The target was an archaeal Archease domain-containing protein.

Target sequence: MAQPYRFLEHRADILFEAEGKDFKEALSNSALAMFSVIGKAEGKEKVKEKVKIKEKGENKEQLVVYFLSKLLSEMDTREIVFSSVKIEKLDEGKMEIEATALGENVRPKFSVKAVTFHELQVKEDKKGCTIRVLLDV

Starting antibody Fv, numbered sequentially along each chain: VH: EVQLVQSGAEVKKPGESLKISCKGSGYTFTSYEIGWVRQMPGKGLEWMGIIDPSIGVTRYSPSFQGQVTISADKSITTAYLQWSSLKASDTAMYYCARYNFEDGKDTVHWGQGTLVTVSS VL: DIVMTQTPLSSPVTLGQPASISCRSSQSLRYSNGINLLYWLQQRPGQPPRLLIYEASNRHSGVPDRFSGSGAGTDFTLKISRVEAEDVGVYYCMQAKEFPYTFGGGTKVEIK

The two are predicted to dock like this:
Amino acid sequence: MAQPYRFLEHRADILFEAEGKDFKEALSNSALAMFSVIGKAEGKEKVKEKVKIKEKGENKEQLVVYFLSKLLSEMDTREIVFSSVKIEKLDEGKMEIEATALGENVRPKFSVKAVTFHELQVKEDKKGCTIRVLLDV
Amino acid sequence: EVQLVQSGAEVKKPGESLKISCKGSGYTFTSYEIGWVRQMPGKGLEWMGIIDPSIGVTRYSPSFQGQVTISADKSITTAYLQWSSLKASDTAMYYCARYNFEDGKDTVHWGQGTLVTVSS
Amino acid sequence: DIVMTQTPLSSPVTLGQPASISCRSSQSLRYSNGINLLYWLQQRPGQPPRLLIYEASNRHSGVPDRFSGSGAGTDFTLKISRVEAEDVGVYYCMQAKEFPYTFGGGTKVEIK
């Protein structure tokens, strides 16, 4: 099955590009890329924890970093690994987002220290949206 | 039955390149991370790094960052450890290990080892 | 990096007598769910390492009852209640709480 994201070569940190038909889908797929680095929360027998988040940015680039950073922070403080996220509301006029993430209390496989602005790109064209993110690990 | 079968022993000269392999079988290869461990002659175990073969992401011990390359080919369920230019100090036994932290009972499973000898 | 300190470095033991190996970590290995991410490995002469004890105190499948692990936090112990000839080798503790994973320096168990 083709994944909606791919990891790029980087010497020390983790760099990925995520794709979608639009910004909303690409952003959801960016979150999935980050989750896949952190863990494998796919147990059917485990109770999944539901976490709601809201974020706001000044532009699309800032919204990407703040949204992913909020998800990362929630995983760290709750000690859970998210396996999915649903963006409930995305207002591109106000750069506001509301989403619900599902996760499990499982041991993460890799640590991510931060979502960074370094090498961050949001590219939109006729074919869709691509978001490039560098994770500090 | 989980098996990790490593490539055979190597005798090399300094400056030569080398790629050794670790083939996994008896489990879903992409579900578990593969790590590499060095053991120099008469010495203890040193963790070198790890790869998630489903997505290709690697992490290295600081001591090995930039010294080796860890990779995997999931189509043939094989992980690799690679040097671009060997040194005499790379003489060691190299083990691959599969990690499973999800159920805990088979947390680390070891390959048989690959002896690499680098002599001038 | 979490430093793992093993003692003793060498443990010569008379057959049938107990052996005790200590492992101390520079940081707590306890995860938030109460599990200690500490593992004991055995390496017999000429063989790869094998898992003996996972999560500080649980025996891996096929490991004899004479092996037991205990401890929590930063202090852990592996005990062999009655050493047998097949127990000769080097024993390592390993932490898997954070990268890089790290090993103790090893304890050589041998028959005197």
């Amino acid at each position: 099955m083709a994944q909606p994201y791919r990891f790029l070569e980087h010497r020390a940190d983790i760099l990925f590009e995520a794709e979608g038909k639009d910004f909303k889908e690409a952003l959801s797929n960016s979150a999935l890329a980050m989750f896949s680095v952190i863990g494998k929360a796919e147990g059917k027998e485990k109770v999944k924890e539901k976490v709601k988040i809201k974020e706001k940015g000044e532009n699309k680039e800032q919204l990407v970093v703040y949204f992913l950073s909020k998800l990362l922070s929630e995983m760290d403080t709750r000690e859970i690994v998210f396996s999915s996220v649903k963006i409930e509301k995305l207002d591109e006029g106000k750069m506001e987002i509301e989403a619900t993430a599902l996760g499990e209390n499982v041991r993460p496989k890799f640590s991510v220290k931060a979502v960074t602005f370094h090498e961050l790109q949001v590219k939109e064209d006729k074919k869709g949206c691509t978001i490039r993110v560098l994770l500090d690990v | 039955e989980v098996q990790l079968v490593q490539s055979g022993a190597e005798v090399k000269k300094p400056g030569e390149s080398l790629k050794i392999s670790c083939k996994g079988s008896g489990y879903t290869f992409t579900s578990y991370e593969i790590g590499w461990v060095r053991q120099m002659p008469g010495k203890g175990l040193e963790w070198m790094g790890i790869i998630d073969p489903s997505i290709g992401v690697t992490r290295y011990s600081p001591s090995f960052q930039g010294q080796v390359t860890i990779s995997a080919d999931k189509s043939i369920t094989t992980a690799y450890l690679q040097w671009s230019s060997l040194k005499a100090s790379d003489t060691a036994m190299y083990y691959c290990a599969r990690y499973n932290f999800e159920d805990g009972k088979d947390t680390v499973h070891w390959g048989q080892g690959t002896l690499v000898t680098v002599s001038s | 990096d979490i430093v793992m300190t093993q003692t003793p470095l060498s443990s010569p033991v008379t057959l049938g007598q107990p052996a005790s190996i200590s492992c101390r970590s520079s940081q707590s290995l306890r995860y938030s769910n109460g599990i200690n991410l500490l593992y004991w490995l055995q390496q017999r002469p000429g063989q790869p390492p094998r898992l003996l004890i996972y999560e500080a105190s649980n025996r891996h499948s096929g490991v004899p009852d004479r092996f037991s692990g205990s401890g929590a936090g930063t202090d852990f112990t592996l005990k062999i209640s009655r050493v047998e000839a097949e127990d000769v080798g080097v024993y390592y503790c390993m932490q898997a709480k954070e990268f890089p994973y790290t090993f103790g320096g090893g304890t050589k168990v041998e028959i005197k």

All structures and binding effects described here were predicted by computation, not measured.

The first trial made the replacement heavy R59L in CDR-H2, where the arginine had rested against target Phe110 and Val137. The predicted verdict was an improved binder, and the variant became the parent sequence. Leu59 kept both contacts, while light Tyr31 and Ser32 gained backbone-mediated hydrogen bonds with target Glu79. Leucine probably suited the two nonpolar neighbours because it covered them without bringing a charge.

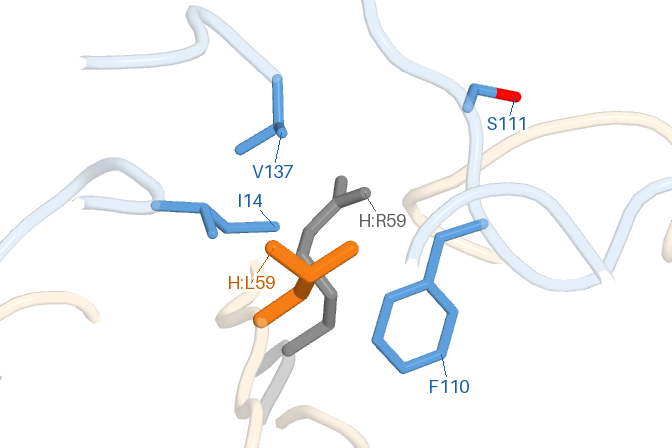
Heavy R59L, with the old side chain in gray, the new one in orange, and target Ile14, Phe110, Ser111 and Val137 in blue. Throughout, dashed lines are the polar contacts of just the one model drawn; only those that persist from model to model count as bonds in the text.

The second trial combined heavy V57A/light Y31L. Heavy Val57 had touched target Phe7, Ile14 and Phe110. Light Tyr31, in CDR-L1, had hydrogen-bonded to the backbone of target Glu79 and Val106 and lain against Arg107 and Pro108. Much weaker binding was computed, and the parent sequence was kept. The variant could not be placed reliably on the target. Reduced nonpolar contact and loss of the tyrosine hydroxyl were both plausible causes, but their effects were not separated.

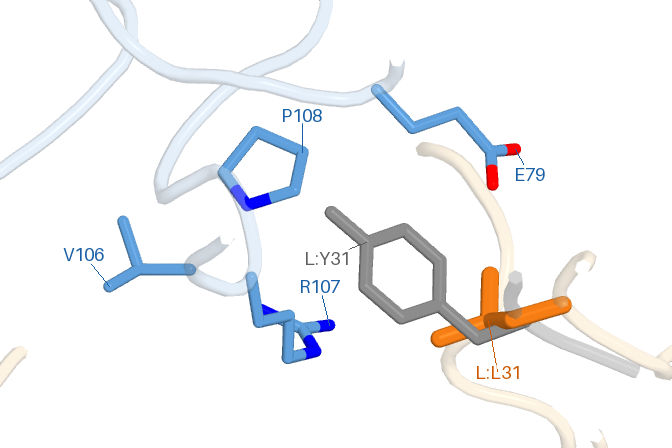
Light Y31L, overlaid on the parent's pose, with target Glu79, Val106, Arg107 and Pro108.

The third trial, light Y31E, changed only that tyrosine, with its two backbone partners. Predicted binding was worse, and the replacement was dropped. No dependable pose emerged, but glutamate lacks the ring and cannot ordinarily donate a hydrogen bond, so it probably could not take over the tyrosine's role.

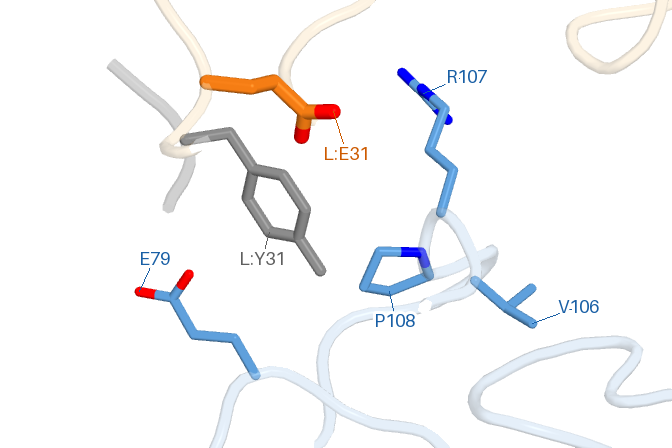
Light Y31E beside target Glu79, Val106, Arg107 and Pro108.

The fourth trial introduced heavy D52E in CDR-H2, where the aspartate had formed a salt bridge with target Lys109 and touched Phe110. The prediction was that binding would be severely compromised, so Asp52 stayed. The bound arrangement was uncertain. Since the charge was conserved, the result suggested a site with little room for an extra methylene group.

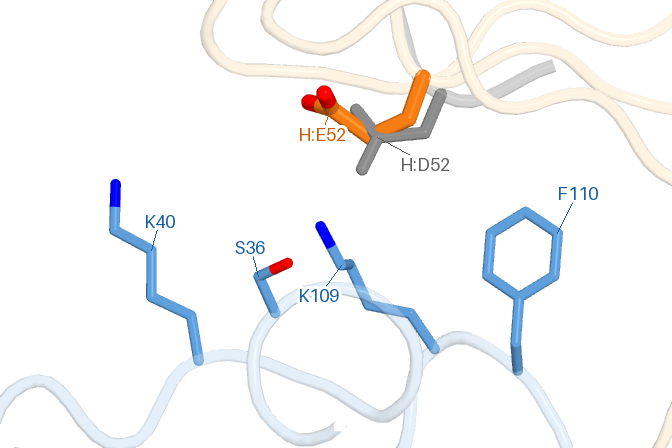
Heavy D52E with target Ser36, Lys40, Lys109 and Phe110.

The fifth trial tested light F99Y in CDR-L3, whose phenylalanine had leaned on target Lys109 and Phe110. The variant was predicted to be an impaired binder and was set aside. Tyr99 touched the same residues, so the contacts did not explain the decline. The added hydroxyl may have been partly buried without a hydrogen-bonding partner.

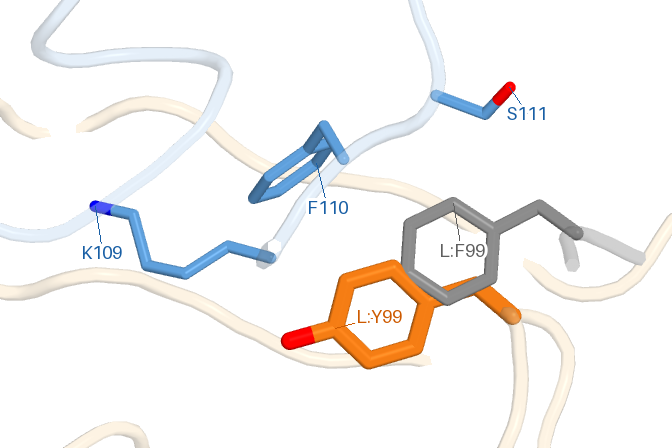
Light F99Y near target Lys109, Phe110 and Ser111.

The sixth trial paired heavy E33Q/D52W. Glu33, in CDR-H1, had lain against target Lys109, the salt-bridge partner of heavy Asp52. Computed binding was far weaker, and neither replacement was retained. No reliable pose was obtained. A bulky, neutral tryptophan probably fitted poorly where even glutamate had been disfavored, although a contribution from E33Q could not be excluded.

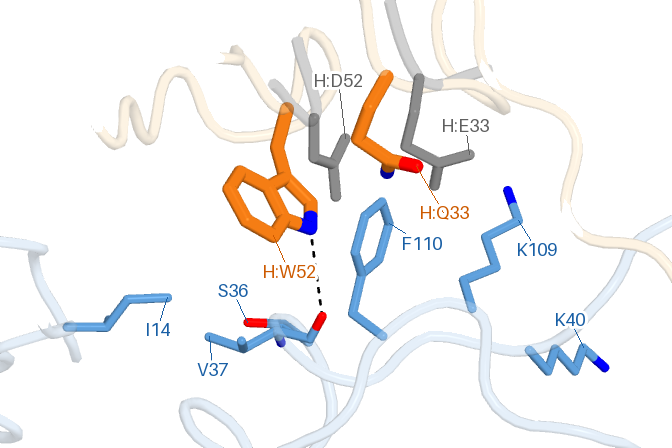
Heavy E33Q/D52W with target Ile14, Ser36, Val37, Lys40, Lys109 and Phe110.

The seventh trial, light Y31D, returned to the tyrosine that linked target Glu79 and Val106. With aspartate there, modelled binding was much worse, and the parent sequence stood. The variant's contacts could not be assigned with confidence. Aspartate was probably too short to reproduce the ring's packing, and target Glu79 may have repelled it.

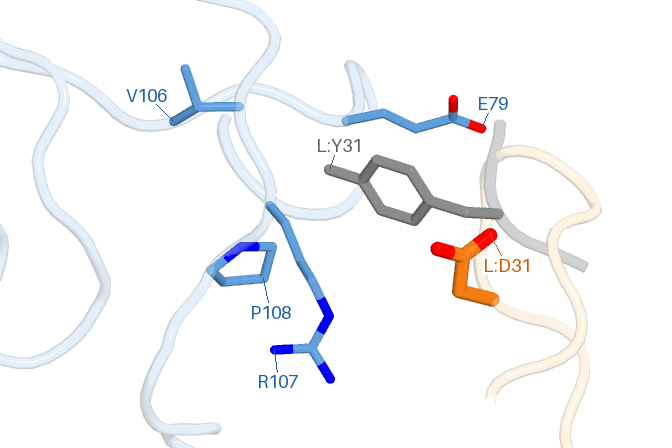
Light Y31D beside target Glu79, Val106, Arg107 and Pro108.

The eighth trial made heavy D103L in CDR-H3, where the aspartate had no persistent contact with the target. This replacement was expected to improve binding and entered the parent sequence. Leu103 settled against target Arg107, and heavy Phe101 reached target Lys109, while heavy Asp52 and light Tyr31 and Ser32 each lost some packing. The likely benefit was nonpolar cover for Arg107, as arginine offers a hydrocarbon stem as well as a charge.

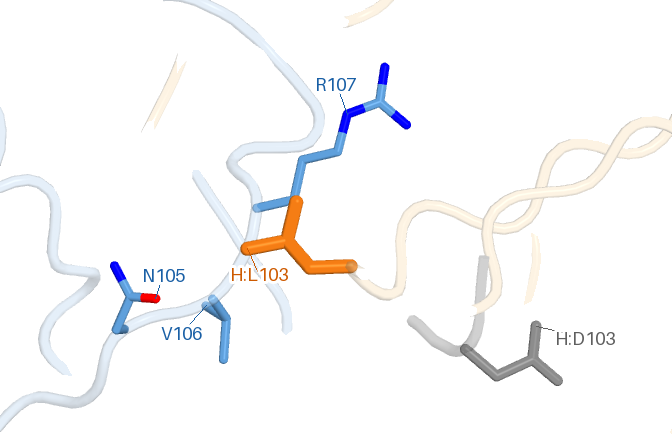
Heavy D103L, with the earlier binder overlaid on the new pose, near target Asn105, Val106 and Arg107.

The ninth trial combined heavy E33L/light F99V. In the current parent, heavy Glu33 had formed a salt bridge with target Lys109, and both replaced residues had touched target Phe110. The prediction was an improved binder, and both replacements were carried forward. Heavy Leu33 packed against target Lys109 and Phe110, whereas light Val99 only grazed the latter. Heavy Val57 lost contact with target Phe110, and light Ser32 took over from Tyr31 in packing against target Glu79. Nonpolar contact may have outweighed the lost salt bridge, but neither replacement could be credited alone.

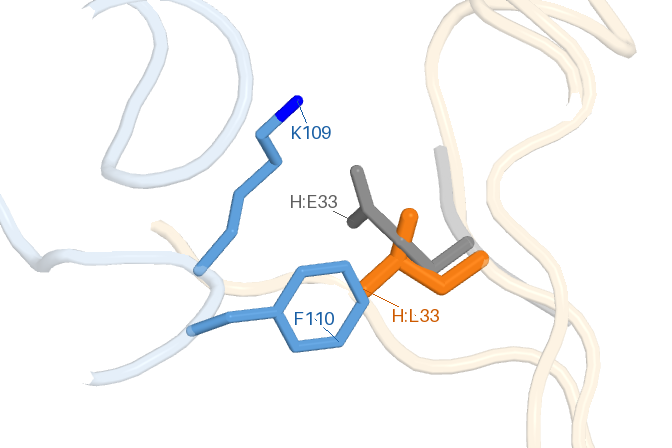
Heavy E33L with target Lys109 and Phe110.

The tenth trial repeated light Y31D in the updated parent sequence, where Tyr31 had hydrogen-bonded to the backbone of target Val106 and rested on Pro108. Far weaker binding was computed, and the tyrosine was kept. Asp31 formed a salt bridge with target Arg107, while heavy Ser31 lost its backbone hydrogen bond to target Lys40. The new ion pair apparently could not make up for the ring and hydroxyl.

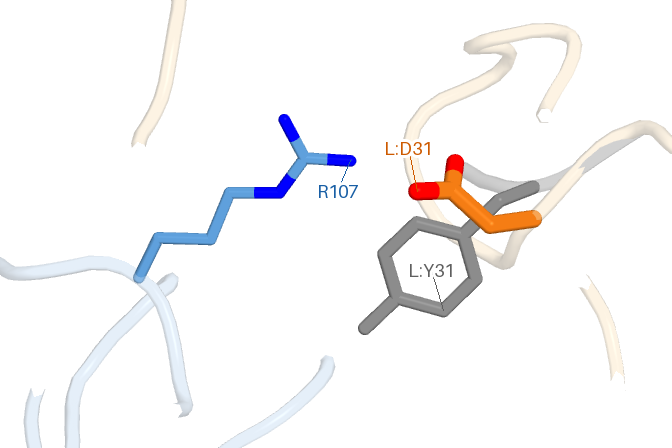
Light Y31D, with the earlier binder overlaid on the new pose, beside target Arg107.

The eleventh trial introduced light L37F in CDR-L1, where the leucine had contacted target Arg107. Predicted binding was better, and Phe37 joined the parent sequence. Its ring spanned target Arg107 and Pro108. Heavy Val57 also regained target Phe110, and heavy Leu103 and Asp106 added packing against target Asn105 and Arg107, respectively. The broader, flat side chain probably filled the space along this target loop more completely, as aromatic rings often sit well against arginine and proline.

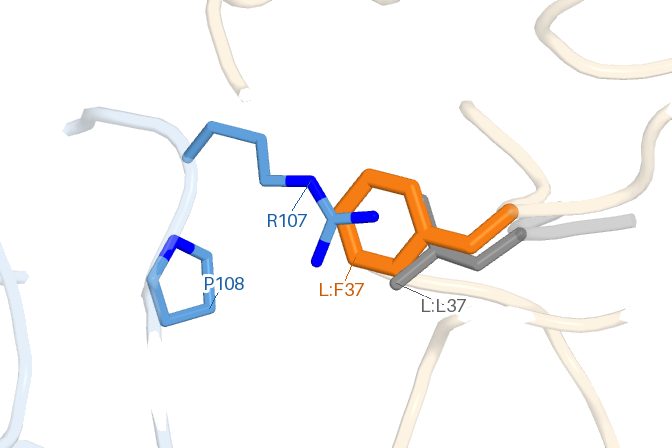
Light L37F with target Arg107 and Pro108.

The twelfth trial tested heavy D106E in CDR-H3, where the aspartate had both packed against target Arg107 and formed a salt bridge with it. Binding was expected to be compromised, and the replacement was not adopted. Glu106 kept the salt bridge but not the packing. Heavy Phe101 lost target Lys109, and both heavy Leu103 and light Asn33 lost interactions with target Asn105. The longer side chain may have maintained its ion pair by displacing its neighbours.

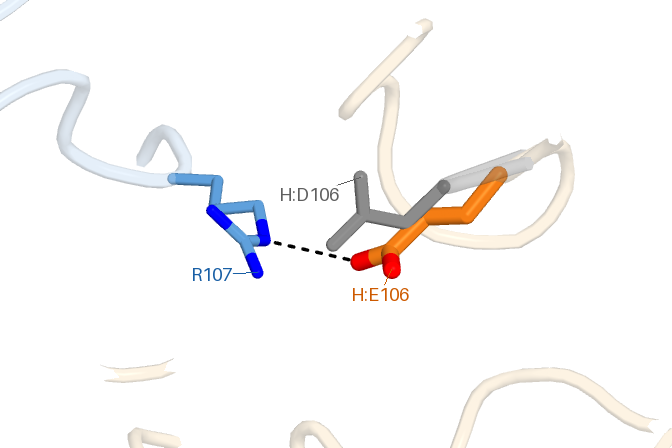
Heavy D106E beside target Arg107.

The thirteenth trial made heavy I55Y in CDR-H2, where the isoleucine had sat against target Phe7 and Ser36. Modelled binding became far worse, so Ile55 remained. Tyr55 contacted target Gln3 instead, and light Tyr39 lost its hydrogen bond to target Arg107. The ring was probably too large for the space that isoleucine had occupied.

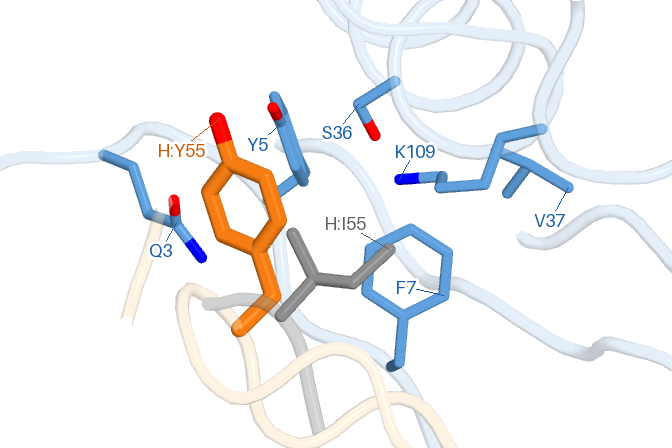
Heavy I55Y with target Gln3, Tyr5, Phe7, Ser36, Val37 and Lys109.

The fourteenth trial paired heavy Y32R/F101L. Tyr32 had only brushed target Lys40, whereas Phe101 had packed against target Arg107 and Lys109. The variant was predicted to be a roughly equivalent binder, and the parent sequence was retained. Heavy Arg32 made marginal contact with target Lys40 and Glu42, and heavy Leu101 kept both of the phenylalanine's partners. Heavy Asp52 gained contact with target Phe110, while light Tyr39 lost its hydrogen bond to target Arg107. Both replacements may have been tolerated, or their effects may have cancelled.

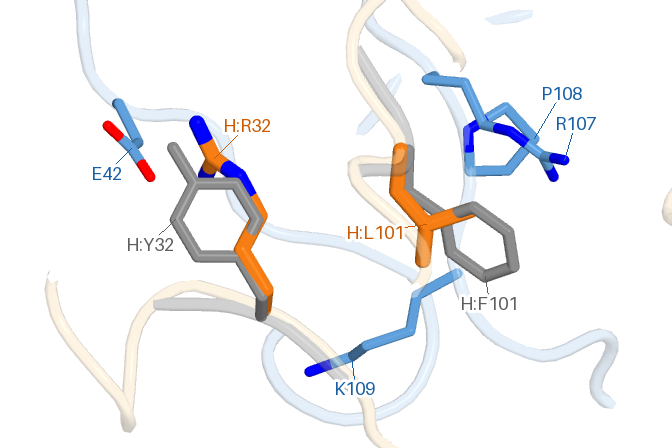
Heavy Y32R/F101L with target Glu42, Arg107, Pro108 and Lys109.

The best design overall carried heavy E33L/R59L/D103L and light L37F/F99V. Its interface was modelled with confidence, and its predicted binding was far better than that of the starting Fv.

Final sequence: VH: EVQLVQSGAEVKKPGESLKISCKGSGYTFTSYLIGWVRQMPGKGLEWMGIIDPSIGVTLYSPSFQGQVTISADKSITTAYLQWSSLKASDTAMYYCARYNFELGKDTVHWGQGTLVTVSS VL: DIVMTQTPLSSPVTLGQPASISCRSSQSLRYSNGINFLYWLQQRPGQPPRLLIYEASNRHSGVPDRFSGSGAGTDFTLKISRVEAEDVGVYYCMQAKEVPYTFGGGTKVEIK

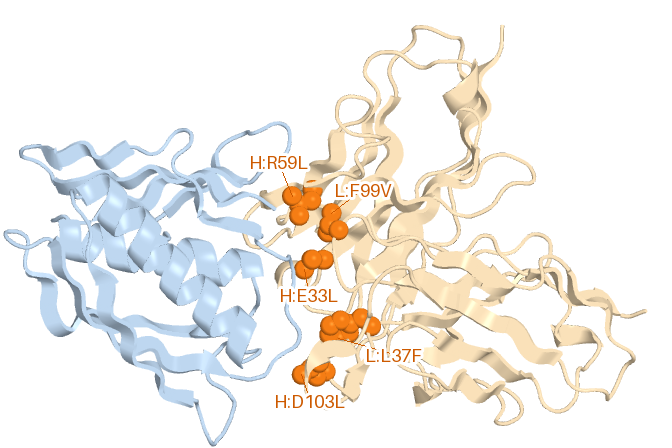
The whole final complex, with the target in pale blue, the binder in pale orange, and side chains that differ from the start as orange spheres.

Taken together, the predictions favored a binder that surrounded the target loop from Asn105 to Phe110 with nonpolar side chains and a few precisely placed polar groups. Around target Arg107 and Pro108, they favored leucine at heavy 103, phenylalanine at light 37, and tyrosine at light 31, which also hydrogen-bonded to the target backbone. The patch of target Phe7, Ile14 and Phe110 suited aliphatic residues, namely heavy Ile55, Val57 and Leu59, with heavy Leu33 and light Val99 supported only as a pair. Short acidic side chains were preferred at heavy 52, facing target Lys40 and Lys109, and at heavy 106, facing target Arg107. The predictions argued against lengthening either aspartate, placing an acid at light 31, or introducing tyrosine at heavy 55 or light 99.